User: The target is a protein from Marinococcus containing an intracellular proteinase inhibitor BsuPI domain.

Target sequence: MAVKKWLAAVIACFCIFPAGCGSEQAEESSPGTLEASMEENTWTLSGTLDTENNTWHLEFENTGNEEMKLNFQDGQEAEVIVKKEDDSETVYVYSEGKVFTQAEKSVEVSPGNKRRWDGELDADLLDPENSYQAEFQMLAENLDSPVLDTSKNP

Starting design, a 66-residue minibinder: MIAFKLYGKERKIMKLIDKAKPYDVRLNFEPIKEDPGRAIIIIELKNEEDYEMLARVMELLEEFMQ

This is the structural model for those sequences.
Amino acid sequence: MAVKKWLAAVIACFCIFPAGCGSEQAEESSPGTLEASMEENTWTLSGTLDTENNTWHLEFENTGNEEMKLNFQDGQEAEVIVKKEDDSETVYVYSEGKVFTQAEKSVEVSPGNKRRWDGELDADLLDPENSYQAEFQMLAENLDSPVLDTSKNP
Amino acid sequence: MIAFKLYGKERKIMKLIDKAKPYDVRLNFEPIKEDPGRAIIIIELKNEEDYEMLARVMELLEEFMQ
Repeated sequence: MAVKKWLAAVIACFCIFPAGCGSEQAEESSPGTLEASMEENTWTLSGTLDTENNTWHLEFENTGNEEMKLNFQDGQEAEVIVKKEDDSETVYVYSEGKVFTQAEKSVEVSPGNKRRWDGELDADLLDPENSYQAEFQMLAENLDSPVLDTSKNP
Repeated sequence: MIAFKLYGKERKIMKLIDKAKPYDVRLNFEPIKEDPGRAIIIIELKNEEDYEMLARVMELLEEFMQ
């Protein structure tokens, strides 16, 4: 059985956005929103966790001029993992308690179009006194299943 | 093939395995090293044309999702 590890590493495309507003971007720690993003030549991937409303969003955008395919090994297209920052305790896994078909599928995304995933966390999973980190993964194997990590891509 | 992937607490998955034993299915269980106490199971129908078995499996999956 080819069960994918959720932590396959793509890290670095965020660096193209100017860090000149870095101190202003650091202010995100106050509003209860955790964000990470990745920009490639022909696509972007961005993820957010809203710790006040207990929602998350993951968005792929085709920023190129040609049709793009997203190839998934099964019915699961996204994974979201939320951990406590201080001890790395996992408090939320999107796929937990869900059922996915074991059939490969492809999704086409036209130029300028997006594919979005959304979810909610149960109330009281997130304690306002704790700090959290979120990992978002789009499970598109043909793009090497990119991972966003809010602790590394603030 | 007709198969389903589930992720969850190992205890809950073991209960599902016990309930699935009399069904005509293939079970592949994989614990998750990075998240102890969690696991993945794949449930595959041995006969894709056995629609009655598919219906029973779907009922079991609905119970798991509660």

How does this design sit on the target?

Model: All structures and binding effects here are computed, not measured. The binder's first strand pairs with a target strand, with backbone hydrogen bonds from binder A3, K5 and Y7 to target Q102, F100 and G97, respectively. The K5 side chain reaches target D74 and Q76, while Y7 lies against target V93, S95 and E96. Binder F4, L6, L61 and M65 gather around target V99, with binder F64 over G97. From the third strand, binder R38 forms a salt bridge with target E96, and I42 touches target Q102.

User: What happens in the first round, with F4M/E30D/L61K?

Model: Computed binding goes down, and the starting design remains the current lead. Binder F4 and L61 both touch target V99 beforehand, whereas E30 has no lasting contact. The variant has no reliable placement. Losing an aromatic ring and bringing a charge near a valine could both hurt, but their effects can't be separated.

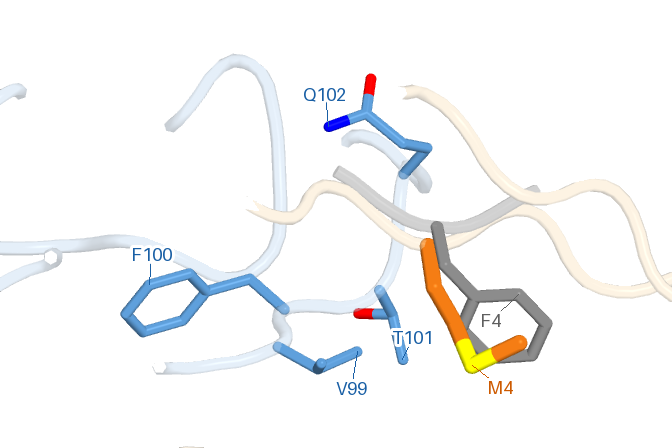
Binder F4M near target V99, F100, T101 and Q102, with the old side chain gray, the new one orange and target residues blue. In every panel, a dashed line is a polar contact in that particular model; the text counts only contacts that most of the models share.

User: What about Y7M?

Model: It is computed to be highly favorable and becomes the current lead. Methionine keeps the tyrosine's contacts with target V93, S95 and E96, and its backbone bond to G97. Elsewhere, binder R38 gains contact with target V93, while K5 eases away from target D74. Such similar contacts hardly explain the gain, though a slim, flexible side chain may fit better than a rigid ring.

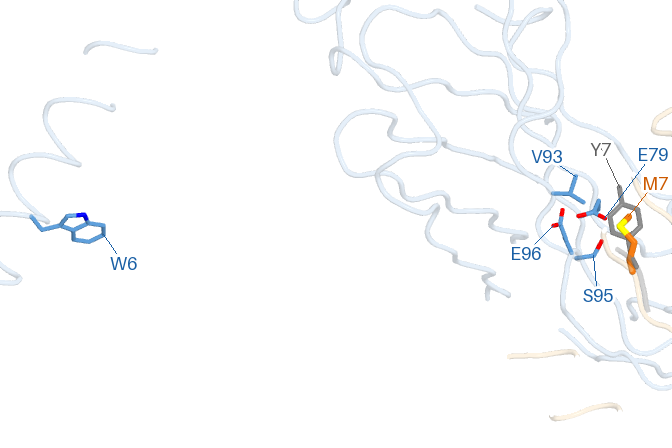
Binder Y7M with target W6, E79, V93, S95 and E96.

User: And L16T/I41G/R56E on top of that?

Model: This is superior by the score, so all three mutations join Y7M in the current lead. The positions lie in the first helix, third strand and second helix, and none steadily touches the target before or after. Yet binder M7 gains a backbone bond to target K98 and contact with F100, and K5 again rests against target D74. Binder L6 loses contact with target V99, and R38 lies less closely against E96. The effect is presumably indirect, and no single mutation can be credited.

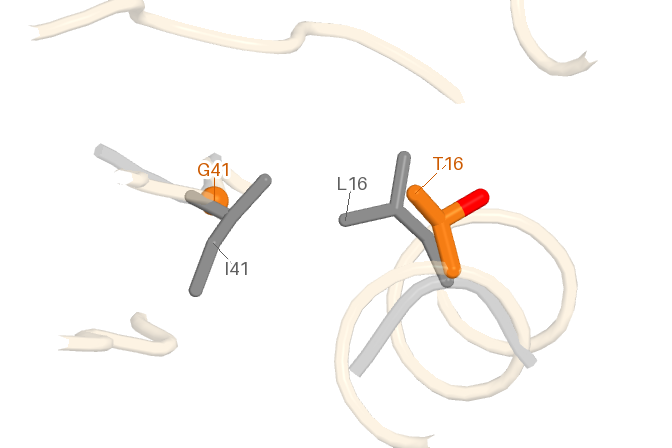
Binder L16T and I41G, with the old binder laid onto the new pose and no target residue near enough to draw.

User: How does F64A fare?

Model: It is expected to reduce affinity greatly. In the current lead, binder F64 reaches from the second helix to cover target G97 and V99, and alanine reaches neither. Binder L6 and M65 pick up contacts there, but K9 loses a backbone bond to target E96 and R38 leaves V93. Glycine leaves the target backbone exposed, so a broad ring probably makes a good cover.

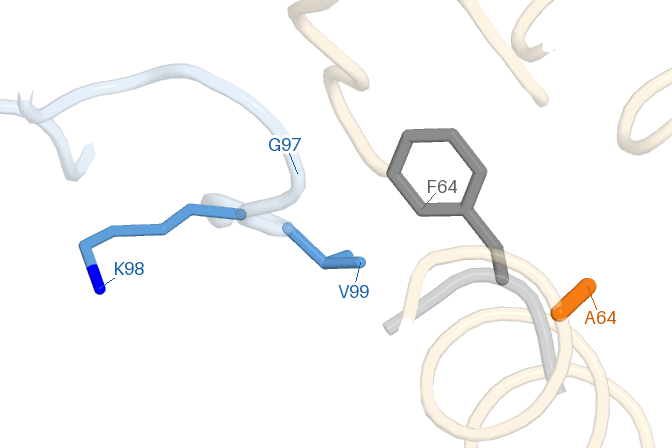
Binder F64A with target G97, K98 and V99.

User: What does A3Y do?

Model: Computed binding falls sharply. Tyrosine, like alanine at this first-strand position, touches target Q102 and bonds to its backbone, so the contacts don't explain the drop. A bulky ring may be hard to accommodate at this end of the paired strands.

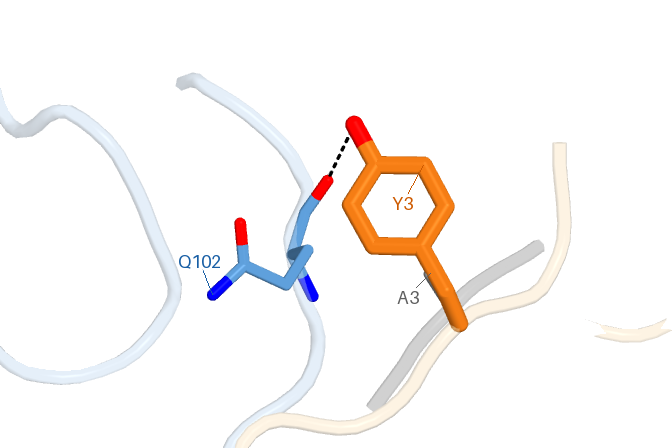
Binder A3Y beside target Q102.

User: What comes of F4L/G8H/R38V?

Model: The combination is far inferior by the score, and its position on the target is uncertain. In the current lead, binder F4 touches target V99, and G8 just grazes E96 and G97. Binder R38 lies against target V93, hydrogen-bonds to S95 and forms a salt bridge with E96. Valine can supply neither polar interaction, but the other two mutations could also be responsible.

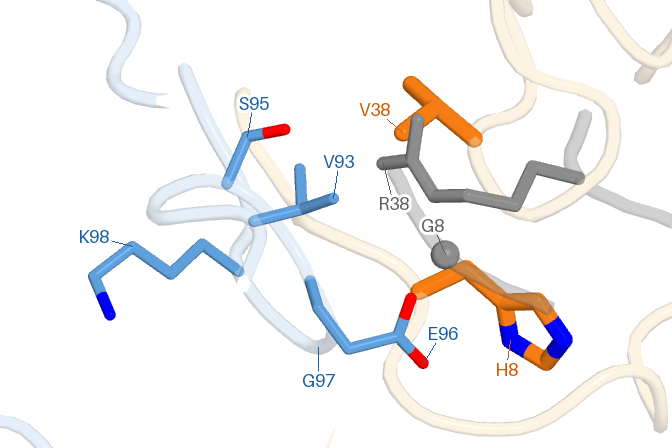
Binder R38V and G8H laid onto the earlier design's pose, with target V93, S95, E96, G97 and K98.

User: And L54H?

Model: Computed binding is essentially unchanged, and the current lead stays. Neither leucine nor histidine at this second-helix position holds a contact with the target, which may be why a more polar side chain is tolerated.

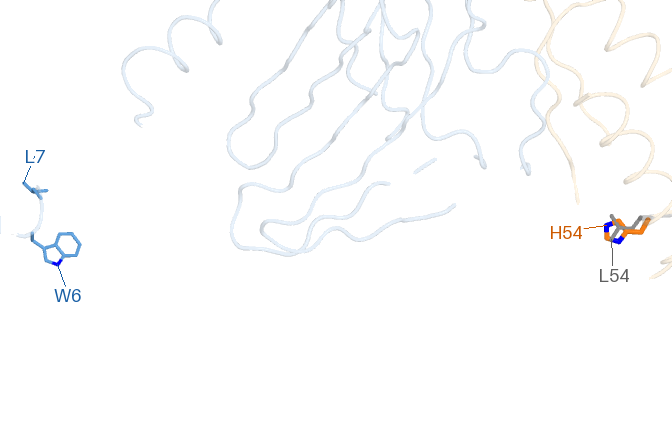
Binder L54H with target W6 and L7.

User: What is the effect of K9Q?

Model: It is computed to be about neutral and isn't kept. Binder residue 9, in the first strand, makes a backbone hydrogen bond to target E96 as either lysine or glutamine. The positive charge therefore seems to add little, despite the nearby acid.

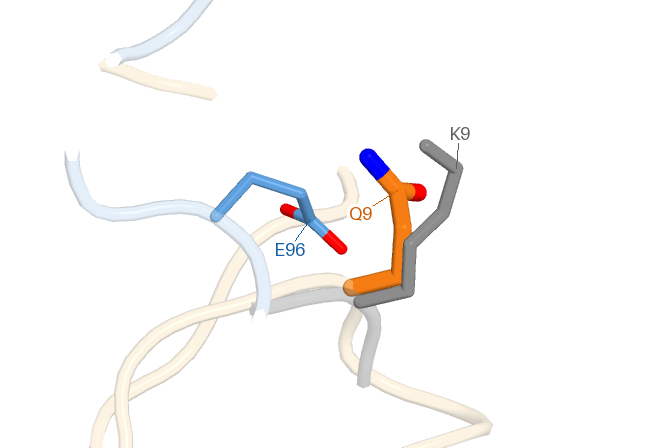
Binder K9Q beside target E96.

User: What if M7Y restores the tyrosine?

Model: That is computed to be strongly unfavorable. Both residues touch target S95 and make backbone bonds to G97 and K98. Tyrosine, however, gives up methionine's contact with target F100 in exchange for V93 and E96, and binder R38 loses its contact with V93. This mirrors the Y7M round, where R38 gains that contact, suggesting that the ring competes with the arginine for space.

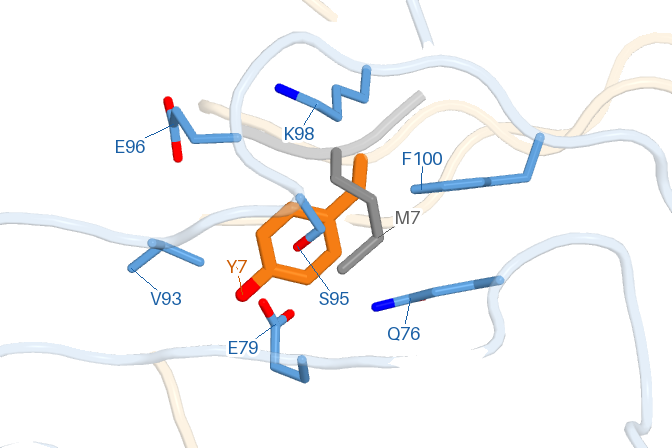
Binder M7Y with target Q76, E79, V93, S95, E96, K98 and F100.

User: How about Y51M?

Model: The variant is roughly level by the score, so the current lead is retained. Binder position 51, in the second helix, has no persistent target contact with either side chain, and the interface apparently doesn't need its ring.

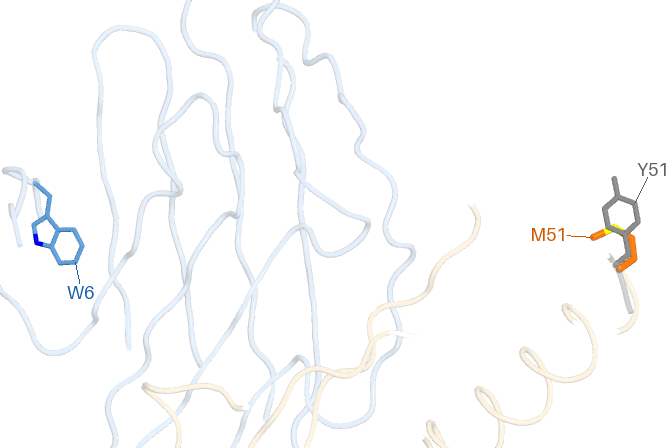
Binder Y51M with target W6.

User: What does K5A change?

Model: A large loss of affinity is expected. Alanine preserves the backbone bond to target F100 and the contact with Q102. It loses the salt bridge to D74, the hydrogen bond to Q76 and the side-chain contact with F100. Lysine probably suits this site because its hydrocarbon stem can lie along the aromatic ring while its charged tip reaches the polar residues.

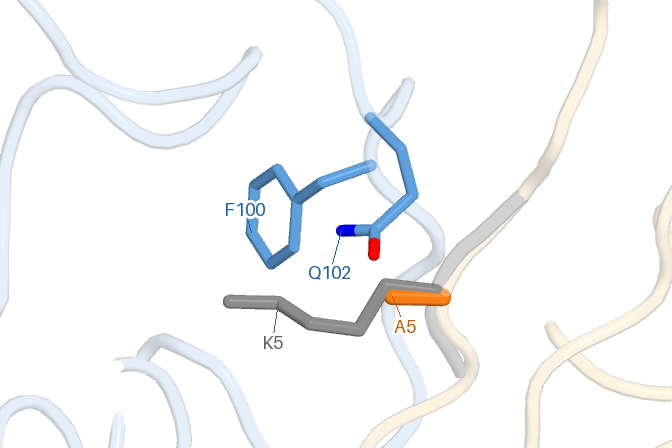
Binder K5A with target F100 and Q102, the old binder laid onto the new pose.

User: And M58F?

Model: Computed binding hardly moves, and the mutation isn't carried forward. Neither methionine nor phenylalanine at this second-helix site engages the target consistently, so the added ring seems to offer the interface nothing.

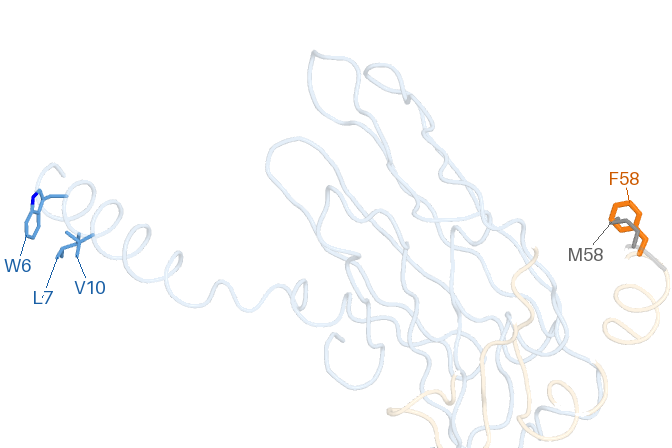
Binder M58F with target W6, L7 and V10.

User: What happens with F4D?

Model: Computed binding drops steeply. Binder F4 lies against target V99, and with aspartate there the complex has no dependable arrangement. A short, charged side chain is a poor partner for valine and tends to disfavor strands. The variants containing F4M and F4L also lack a settled pose, which fits a need for the ring, although both carry other mutations.

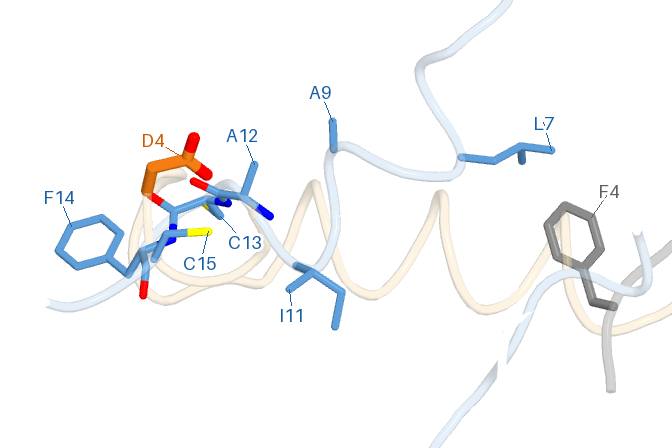
Binder F4D laid onto the earlier design's pose, with target L7, A9, I11, A12, C13, F14 and C15.

User: How does G8L/M58F/F64L compare?

Model: It is far inferior to the current lead by the score, with no trustworthy binding pose. M58F is neutral alone, so suspicion falls on the other two. G8L adds bulk where glycine skims target E96 and G97, and F64L removes the ring covering G97 and V99. Either or both could be the cause.

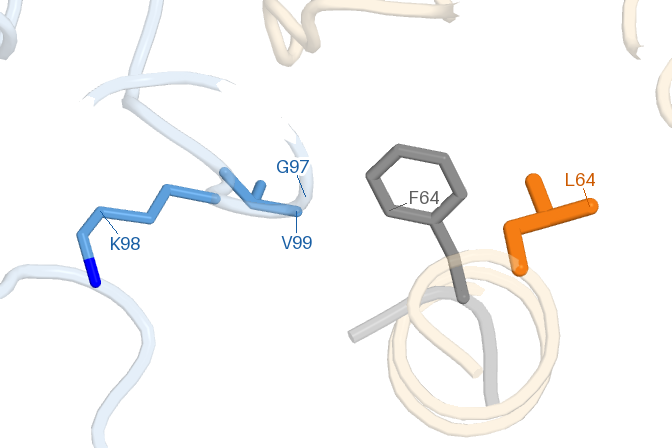
Binder F64L with target G97, K98 and V99.

User: What about A3S/M7Y/M65Q?

Model: Together they are expected to reduce affinity substantially. Binder S3 keeps alanine's contacts with target Q102. Q65 still touches target V99, as methionine does, and adds a hydrogen bond to its backbone, while binder F4 gains contact with T101. But Y7 again lacks the contact with target F100, R38 leaves V93, and K5 draws back from D74. M7Y alone causes a large computed loss, so the other two mutations can't be judged here.

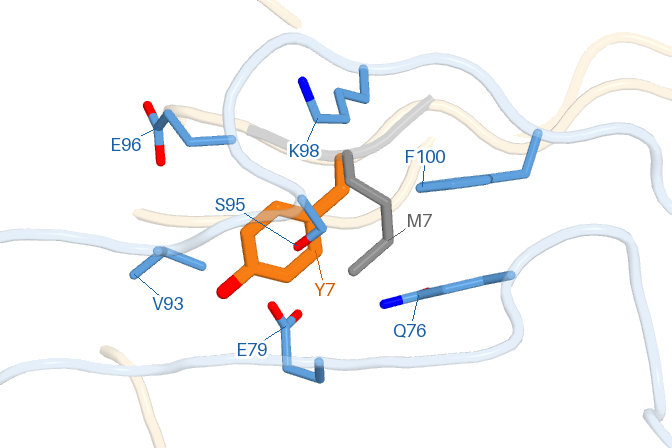
Binder M7Y with target Q76, E79, V93, S95, E96, K98 and F100.

User: And G8Q?

Model: It is computed to be very unfavorable. Binder G8 only brushes target E96 and G97, yet with glutamine the binder has no well-defined place on the target. The site may lack room for a side chain, or the strand may need a backbone shape that glycine adopts easily. Either would fit the variants containing G8H and G8L.

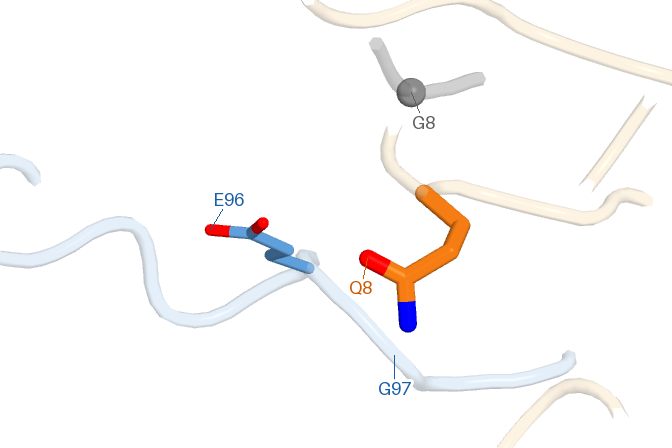
Binder G8Q beside target E96 and G97.

User: What follows from K5R/R38Y/L54Y?

Model: Computed binding goes down. Binder R5 keeps lysine's salt bridge to target D74 and its bonds to Q76 and F100, and adds a hydrogen bond to Q102. Y38 merely rests against target E96, without arginine's salt bridge, bond to S95 or contact with V93. Position 54 still has no stable contact. The binder shifts, with F4 gaining target T101 and K9 losing its bond to E96. R38Y is a plausible cause, though it isn't isolated.

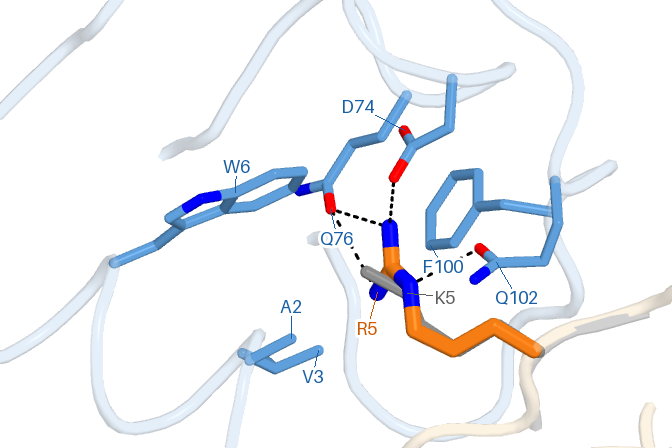
Binder K5R with target A2, V3, W6, D74, Q76, F100 and Q102, the old binder laid onto the new pose.

User: How does A3H/M7S/G8R turn out?

Model: This set is expected to reduce affinity severely, and no convincing pose emerges. It enlarges the binder residue beside target Q102, shortens the one touching S95 and F100, and replaces the glycine next to E96 and G97. Other single mutations at each of these positions are unfavorable, so all three may contribute.

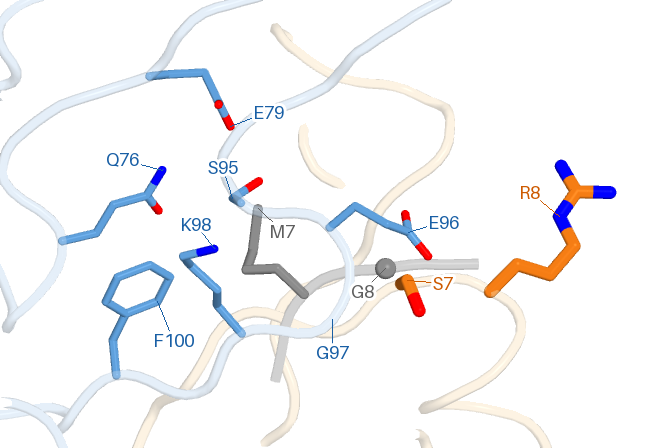
Binder M7S and G8R laid onto the earlier design's pose, with target Q76, E79, S95, E96, G97, K98 and F100.

User: And M7Q/D35E/L54A?

Model: By the score it is much inferior, and its placement is unresolved. In the current lead, binder D35 sits in a loop and scarcely reaches target V93, while L54 makes no regular contact. Glutamine is close to methionine in length but polar, so it may suit target F100 poorly. That remains an inference, since the three mutations come together.

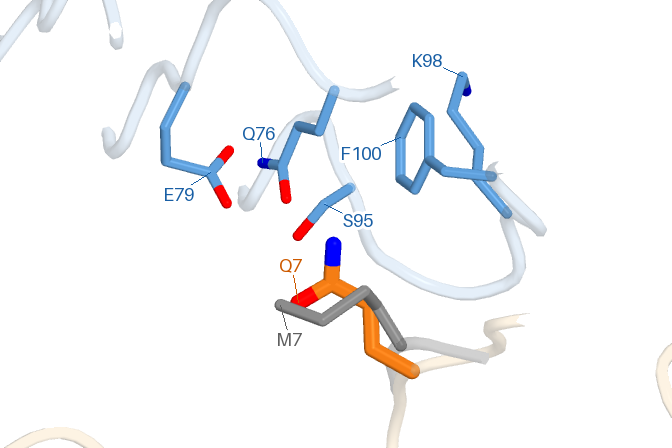
Binder M7Q laid onto the earlier design's pose, with target Q76, E79, S95, K98 and F100.

User: Which design is best overall?

Model: The one carrying Y7M/L16T/I41G/R56E. It is far superior to the starting design by the score, and its interface is predicted with confidence.

Final sequence: MIAFKLMGKERKIMKTIDKAKPYDVRLNFEPIKEDPGRAIGIIELKNEEDYEMLAEVMELLEEFMQ

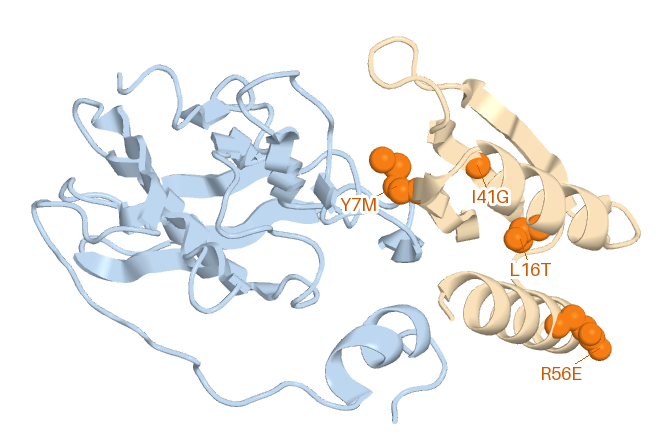
The whole final complex, with the target pale blue, the binder pale orange and side chains that differ from the start as orange spheres.

User: What does this target want from a binder?

Model: The predictions favor a strand that pairs with target G97 to Q102 through the backbones of binder residues 3, 5 and 7. Along it, they favor a small alanine at 3, phenylalanine at 4 against target V99, and glycine at 8. Position 5 needs a long, positive side chain reaching target D74 and Q76, and position 7 does best with a flexible, nonpolar methionine against target F100.

Beyond that strand, they favor phenylalanine at binder 64 over target G97 and V99, with L61 and M65 completing the nonpolar patch. Arginine at 38 suits target V93, S95 and E96, though the evidence for positions 38, 61 and 65 comes only from combined mutations. Binder positions 9, 51, 54 and 58 each tolerate the one substitution tested alone.

The predictions argue against tyrosine at binder 3 or 7, an acid at 4, replacing the glycine at 8, and trimming K5 or F64 to alanine.